# Minibinder variants against Thioredoxin-T

The target was Thioredoxin-T from Drosophilinae: MVYPVRNKDDLDQQLILAEDKLVVIDFYADWCGPCKIIAPKLDELAHEYSDRVVVLKVNVDENEDITVEYNVNSMPTFVFIKGGNVLELFVGCNSDKLAKLMEKHAGVYTDEAADVKAVHIDGECIVDLTAESSESDNDNNNVNEVSAHDENAVLEH

The starting minibinder was: VAGLSKREKRRLLSRIMRRIDREMRRILREIYRESGGNKEIYRIYERQLYAMEFRLYKKLKRALQ

Predicted complex (target, then binder):
């Protein structure tokens, strides 16, 4: 599952124990809303990739030294590490992007066909905000955007 | 800061940051609505606001020591 790192020595031990597995470090705080939004997805991915990915979490309130060492400047930040080398940092709570990066770096086929070793920051928590915003009824029910579609007439029944 | 334990200081900082984070999320929702649902504009502001939030957190943490 997602392992809560206790301190710097604990992190170093976890990195050694990971050997050649992918390590993903989730830097978070209990007060960080976006961190809470993505946590369930991270748990799911940690379970799915448990045979080849080690997923760690670091509470920045309790681990200032680790947070500084990895140059964390926003939350949540996910650091992808393999063989002791940082591969990529991802900032944000976009679940689909997180899942794609996990698959990319955990791939048995060394799936470099995607964007290899690019350090990208991509915050897409918008999906959750859009869901809240789109409860508005004067939104565009796309069914009349295509003139060949008359699904609005379904209510005729 | 005299009179507060390390644990009490951390709890106070967490409460303050929770309020700040909540307000930043409100601001981001407003930006998204006002831009007509423009995800590119939202991502620019999201990135800037959460970076500022973390810088503020570090400053407040230092000030409480």
């Amino acid at each position: 599952m997602v392992y809560p790192v206790r301190n710097k020595d604990d992190l170093d031990q976890q990195l050694i124990l990971a050997e050649d597995k992918l390590v993903v470090i989730d830097f978070y705080a209990d007060w960080c809303g976006p961190c809470k939004i993505i946590a369930p997805k991270l748990d799911e991915l940690a379970h799915e990739y448990s045979d080849r990915v080690v997923v760690l979490k670091v509470n920045v309130d309790e681990n200032e030294d680790i947070t500084v060492e990895y140059n964390v400047n926003s939350m949540p930040t996910f650091v992808f590490i393999k063989g002791g080398n940082v591969l990529e940092l991802f900032v944000g709570c976009n679940s689909d992007k997180l899942a794609k990066l996990m698959e990319k770096h955990a791939g048995v086929y060394t799936d470099e066909a995607a964007d290899v070793k690019a350090v990208h920051i991509d915050g897409e928590c918008i999906v959750d905000l859009t869901a809240e915003s789109s409860e508005s009824d004067n939104d565009n029910n796309n069914v009349n955007e295509v003139s060949a579609h008359d699904e609005n007439a379904v209510l005729e029944h | 800061v005299a009179g507060l334990s390390k644990r009490e200081k951390r709890r106070l900082l967490s409460r303050i940051m929770r309020r700040i984070d909540r307000e930043m999320r409100r601001i981001l929702r407003e930006i998204y609505r006002e831009s007509g649902g423009n995800k590119e504009i939202y991502r620019i502001y999201e990135r800037q606001l959460y970076a500022m939030e973390f810088r503020l957190y570090k400053k407040l943490k230092r000030a409480l020591q």

All structures and binding effects described here were predicted by computation, and none was measured.

## Around the target's G33, E64 and M75

The first variant carried D21Y, in the binder's helix 1. D21 had rested against target C32 and hydrogen-bonded to the backbone of G33. Predicted affinity was far lower, and the variant could not be placed reliably. A bulky ring probably could not stand in for a small carboxylate so close to the target's main chain.

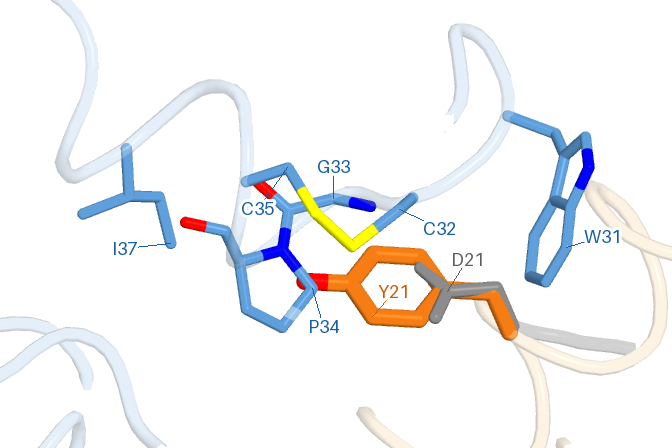
D21Y laid onto the earlier pose near target W31, C32, G33 and P34, with the old side chain gray, the new one orange and target residues blue. Dashes in these pictures mark polar contacts in a single prediction; only those that persist from model to model count as bonds in the text.

K61E reversed the charge of a helix 2 lysine that had formed a salt bridge with target E64. The mutation was predicted to diminish binding, and the pose became uncertain. The glutamate may have been repelled by the target's acidic D61 and E64.

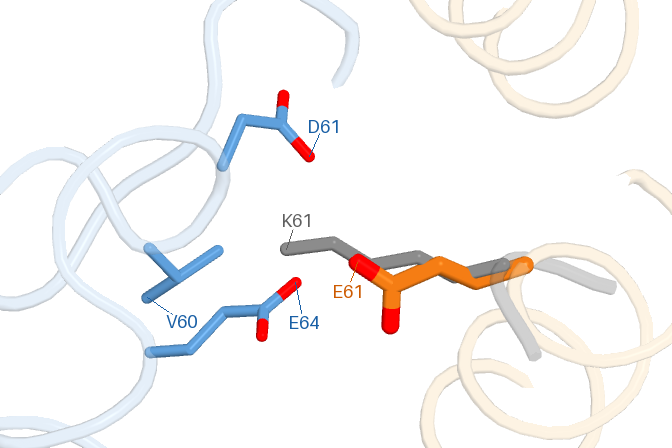
K61E with target V60, D61 and E64.

Y32L and F54W came together. Binder Y32 had no regular partner, whereas F54, in helix 2, lay against target N73, S74 and M75. The calculation strongly disfavored the pair and gave no dependable pose. Tryptophan may have been too large for the site, though Y32L could also have contributed.

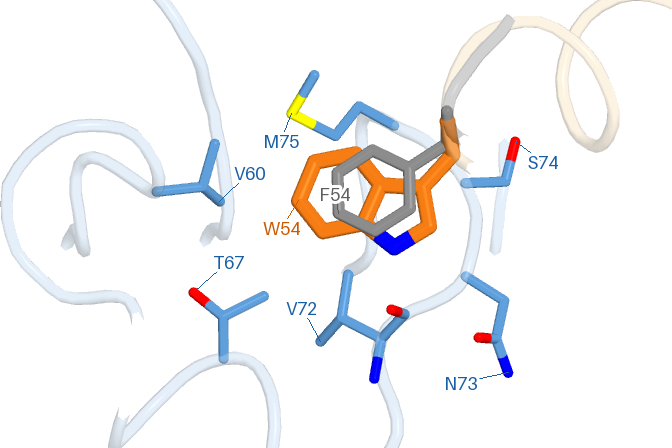
F54W laid onto the earlier pose near target N73, S74 and M75.

The next variant combined D21L, E46Q and A51D. Binder D21 had held the target's G33 backbone, while in helix 2, E46 grazed target E124 and C125, and A51 grazed N73 and S74. It was far inferior by the score, with no trustworthy placement. Leucine's side chain cannot hydrogen-bond, a plausible cause that could not be separated from the other mutations.

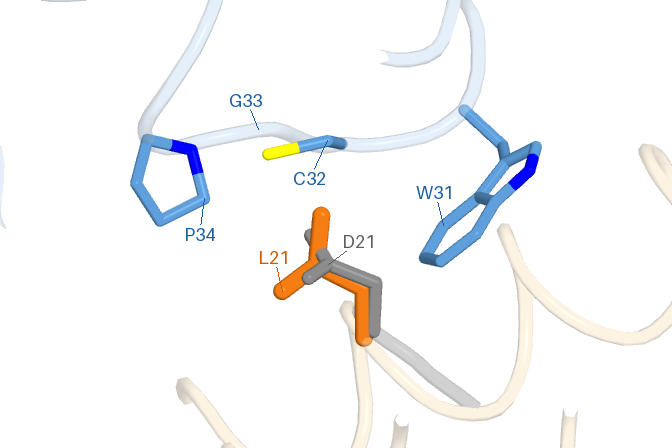
D21L laid onto the earlier pose near target W31, C32, G33 and P34.

M24I replaced a helix 1 methionine that made no lasting contact with the target. Predicted affinity was higher, and this variant became the baseline. I24 had no steady partner either; the pose shifted, and binder R10 stopped packing against target D61. The contacts did not explain the gain.

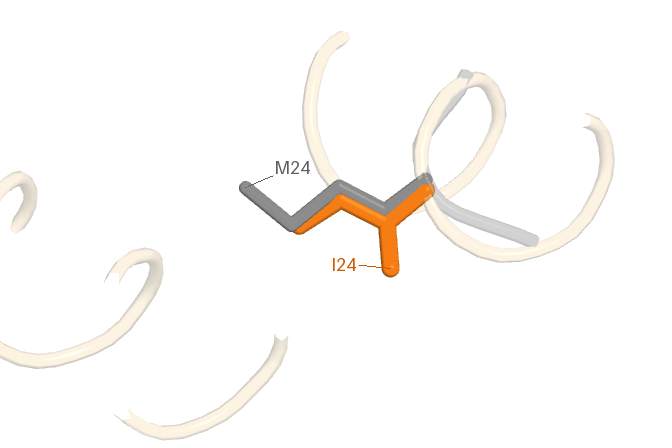
M24I, with the old binder laid onto the new pose and no target residue close enough to draw.

D21Q was paired with A51G, changing the binder's link to target C32 and G33 along with the alanine that brushed N73 and S74. The pair was predicted to diminish binding sharply, leaving no reliable pose. Glutamine is polar but longer than aspartate and uncharged, so it may have missed the backbone bond. Glycine could also have loosened helix 2.

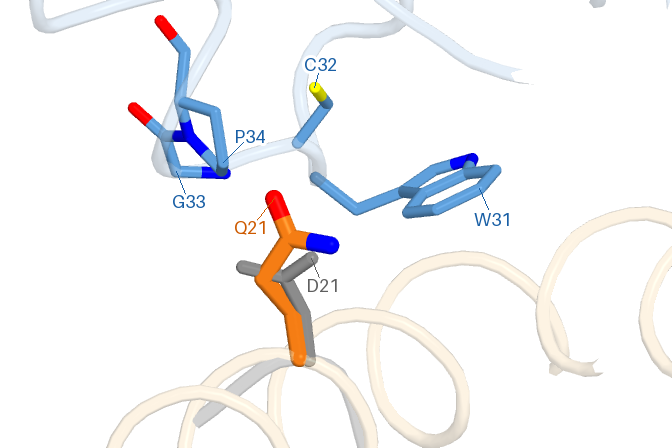
D21Q laid onto the earlier pose near target W31, C32, G33 and P34.

## The interface edges and the target's W31

A51G appeared again, now with R10G in helix 1. Binder A51 had only skimmed target N73 and S74, and R10 had skimmed E62. Predicted affinity was essentially unchanged, and the baseline stayed. G51 kept its light contacts, G10 had no steady ones, and the shifted pose lost the bridge from binder K61 to target E64. That bridge thus seemed dispensable, and the tolerance of A51G pointed to D21Q as the previous variant's problem.

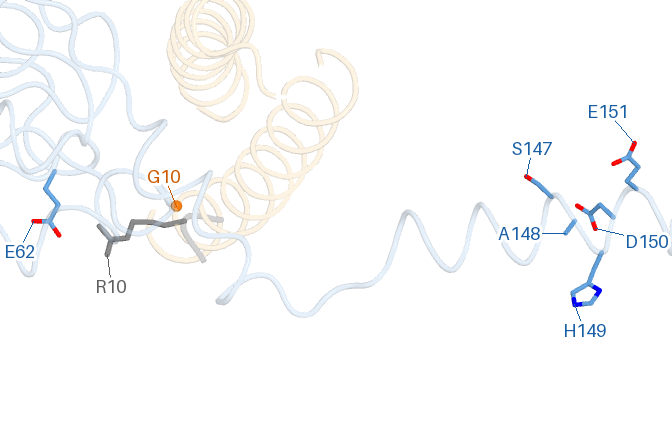
R10G with target E62 and residues S147 to E151.

R25M and R29D removed two helix 1 arginines, the first lightly touching target G33 and P34, the second V127. The calculation had no clear preference, and neither mutation was kept. In a shifted pose, binder M25 settled against target G33 and D29 grazed H149. Either both mutations mattered little or their effects cancelled.

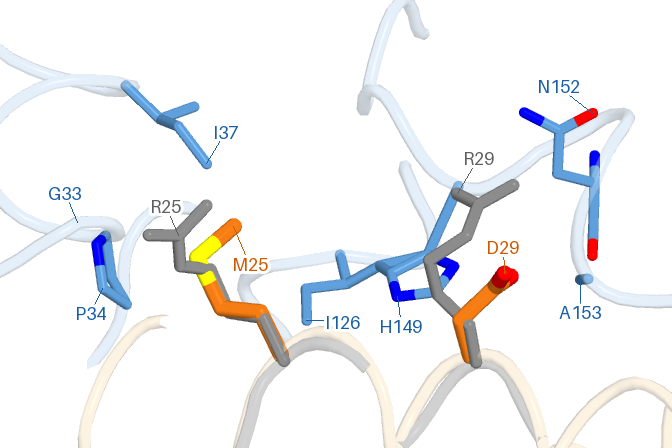
R29D and R25M, with the old binder laid onto the new pose, near target G33, P34, I126 and H149.

E53P put proline in helix 2, where the glutamate had leaned on target W31. Predicted affinity fell steeply, and no convincing pose emerged. Proline lacks the amide hydrogen that a helix needs, so it probably distorted the helix as well as removing the W31 contact.

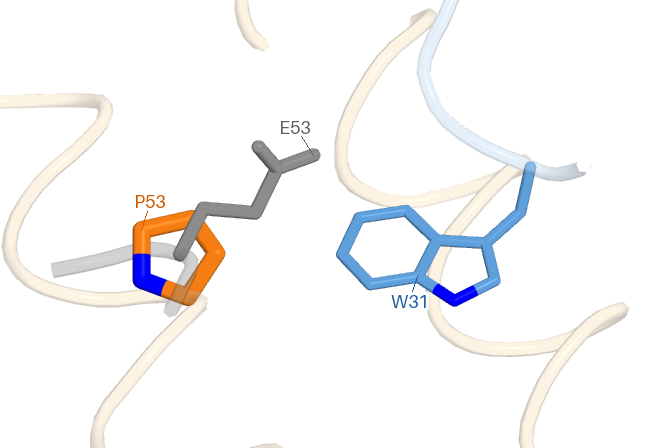
E53P laid onto the earlier pose beside target W31.

S14D and A51I altered two marginal contacts, from binder S14 in helix 1 to target W31 and from A51 to target N73 and S74. The variant was superior by the score and became the baseline. I51 still made only light contact, and D14 sat near the like charges of target D30 and D61. However, the pose shifted: binder R10 gained packing and a salt bridge with target E62, and binder Y42 hydrogen-bonded to the C125 backbone. These indirect gains may have explained the result, but neither mutation could be credited alone.

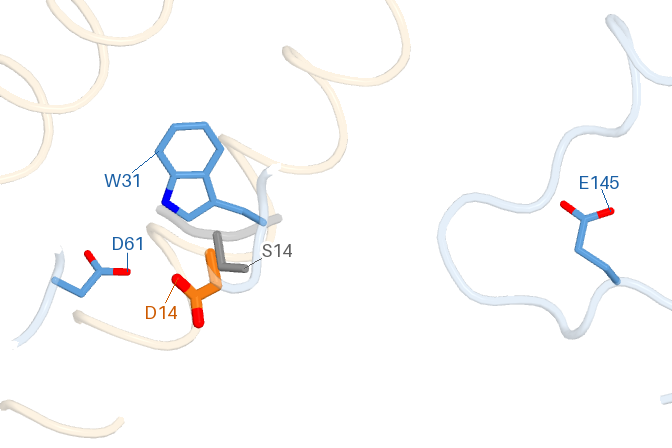
S14D with target W31, D61 and E145.

## The helix faces toward the target's P34, S74 and D122

R47Y, Y50R and Y57L changed three helix 2 residues. R47 had formed a salt bridge with target D122, Y50 had covered P34, and Y57 had lain against W31, V60 and D61, hydrogen-bonding to D61. The calculation heavily disfavored the variant, and its placement was uncertain. Losing two aromatic rings and a charge pair at once probably removed too much of the interface.

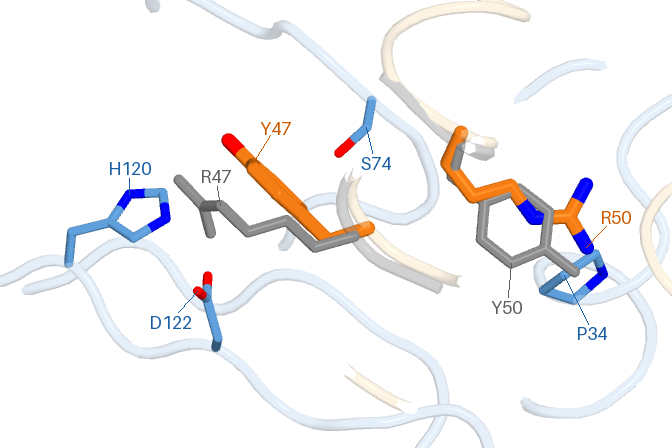
R47Y and Y50R laid onto the earlier pose near target P34, S74, H120 and D122.

Another variant joined M17Y and E30Y in helix 1 with F54A. Binder M17 had pressed on target W31, E30 had no stable contact, and F54 had spanned target V72 through M75. Predicted affinity was much lower, without a dependable pose. Alanine may have left the phenylalanine's site empty, and tyrosine at 17 may have crowded W31.

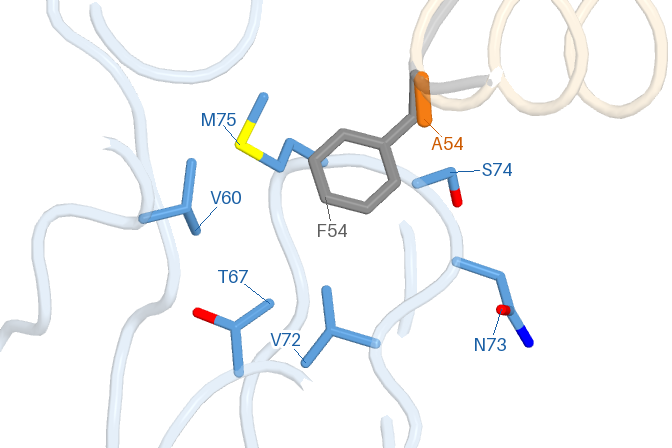
F54A laid onto the earlier pose near target V72, N73, S74 and M75.

R47H, alone, replaced the binder arginine paired with target D122. The variant was about level with the baseline by the score and was not kept. H47 only brushed target H120 and D122, and binder Y42 lost its packing on C125. The salt bridge apparently added little, which suggested that the tyrosine replacements had mattered more in the earlier variant containing R47Y.

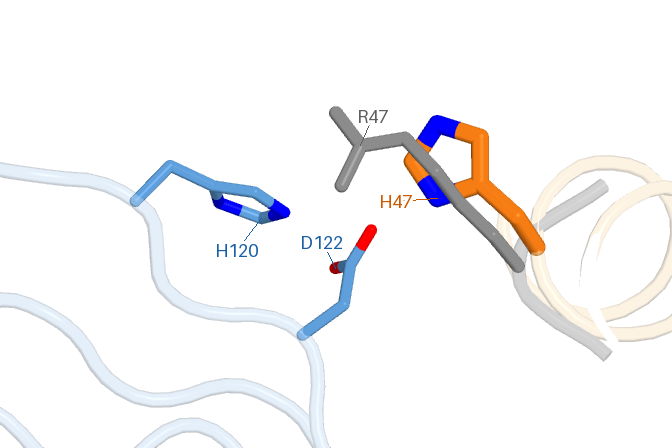
R47H with target H120 and D122.

R25M returned, together with M52A and K58R in helix 2. Binder R25 had grazed target G33 and P34, and neither M52 nor K58 had a consistent partner. The combination was predicted to boost binding and became the baseline. In a shifted pose, M25 packed against both target G33 and I126, R58 brushed V72 and N73, and A52 had no steady contact. Binder Y42 lost its packing on target C125. Methionine's flexible, nonpolar chain plausibly suited the surface by I126, but R25M had brought no gain alongside R29D and was never tested alone.

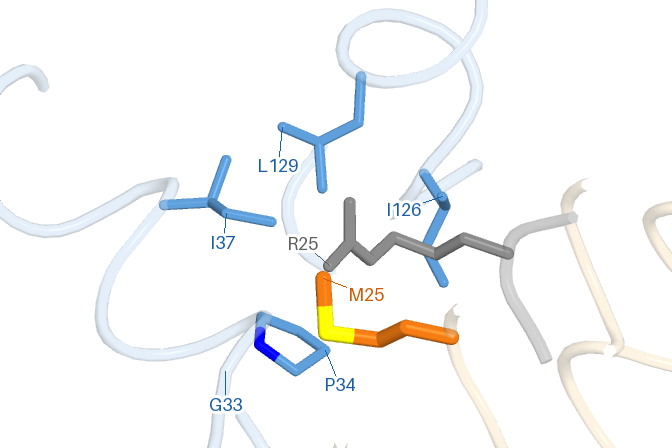
R25M with target G33, P34, I37, I126 and L129.

R18I, G36F and F54S were made together. Binder R18, in helix 1, had packed against target W31 near the like-charged K36; G36, in the binder's loop, had no steady contact; and F54 had covered target N73 to M75. The variant was far inferior by the score and could not be positioned reliably. Small, polar serine probably could not replace the ring, although lost W31 packing or a strained loop may have contributed.

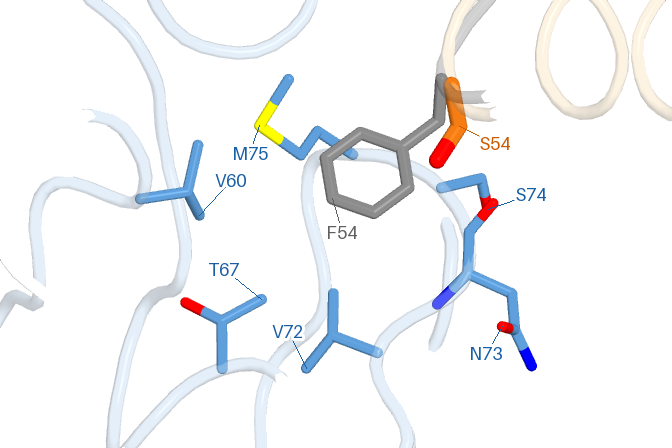
F54S laid onto the earlier pose near target N73, S74 and M75.

F54R and K61W replaced the binder's ring against target N73 to M75 and its lysine, which by then hydrogen-bonded to the backbone of target D61. Predicted affinity dropped greatly, and the pose was unresolved. Arginine may have brought charge to a site better suited to a nonpolar ring. All four replacements of F54 had fared badly, though always alongside other mutations.

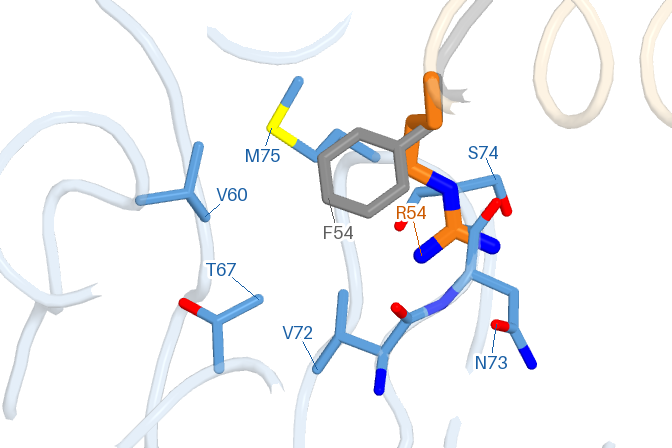
F54R laid onto the earlier pose near target V60, V72, N73, S74 and M75.

## Charged and polar positions along the binder

D21E added one methylene to the binder aspartate that contacted target C32 and the G33 backbone, keeping its charge. The calculation strongly disfavored it. E21 only skimmed target W31 through P34, and the hydrogen bond was gone. Binder R10 gained a salt bridge with target D30, while R43 lost its bridge with E124. Charge alone evidently did not suffice: together with the tyrosine, leucine and glutamine variants, this suggested that the site needed aspartate's short reach.

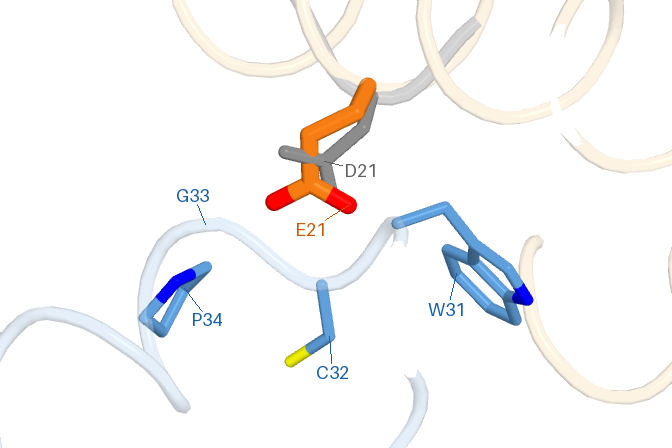
D21E, with the old binder laid onto the new pose, near target W31, C32, G33 and P34.

S35D added a charge at the end of binder helix 1, where the serine had no regular target contact. Predicted affinity stayed about the same, and the baseline was retained. The pose shifted, but D35 found no partner either, as would be expected of a position outside the interface.

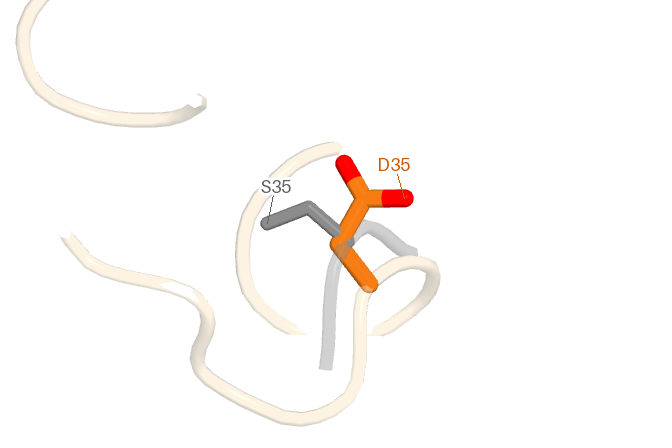
S35D, with no target residue close enough to draw.

D14R was combined with K39I in helix 2. Binder D14 had sat near the like-charged target D61, and K39 had grazed E124. The variant was predicted to diminish binding and was set aside. R14 packed against target W31, and I39 had no steady contact. As the pose shifted, binder R43 lost its salt bridge to target E124 and E46 its packing on C125. Those losses may have outweighed any relief of repulsion at position 14.

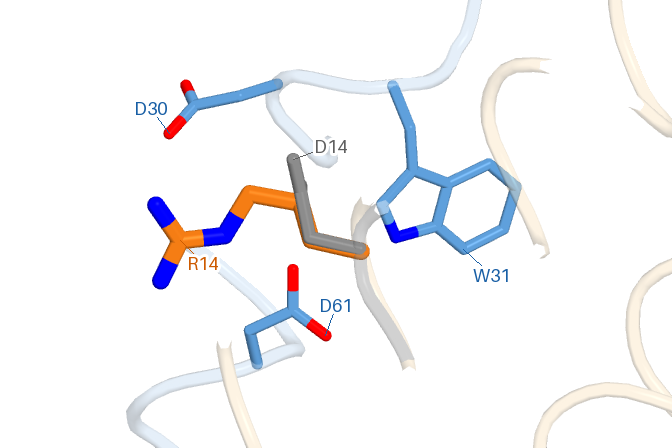
D14R, with the old binder laid onto the new pose, near target D30, W31 and D61.

## The whole interface

The best design was the baseline established by R25M, M52A and K58R, which also carried M24I, S14D and A51I. Its predicted affinity was far higher than the starting design's, and its interface was modelled with confidence.

Its sequence was: VAGLSKREKRRLLDRIMRRIDREIMRILREIYRESGGNKEIYRIYERQLYIAEFRLYRKLKRALQ

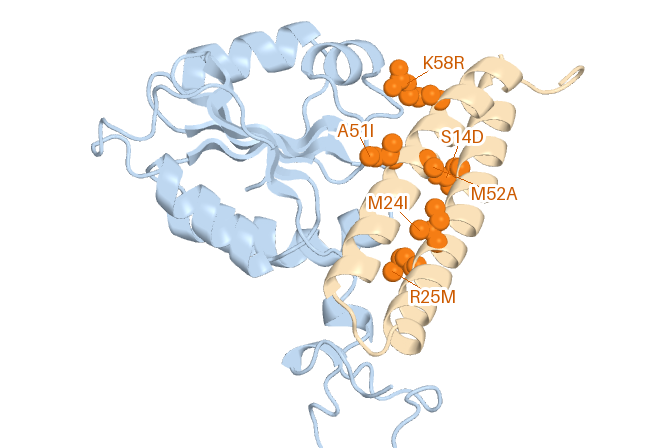
The final complex, with the target pale blue, the binder pale orange and the side chains that differ from the start as orange spheres.

The predictions favored a binder built around the target's W31 to P34 segment. The clearest requirement was aspartate at binder position 21, bonded to the target's G33 backbone. Binder M17, R18, E53 and Y57 surrounded target W31, Y50 covered P34, and F54 lay on N73 to M75. Keeping the aromatic side chains at 50, 54 and 57 appeared preferable, although that evidence came from combined mutations.

Further out, the favored design placed the binder's nonpolar M25 and L28, along with Y42, against target I126, and E46 against C125. Binder R10, R43 and R47 paired with target E62, E124 and D122, though positions 10 and 47 tolerated replacement. The gains came with shifts in pose, from mutations at positions that had previously made little or no contact. The calculations argued against a longer or bulkier residue at binder position 21, proline at 53, a negative charge at 61 and, less certainly, any replacement of F54.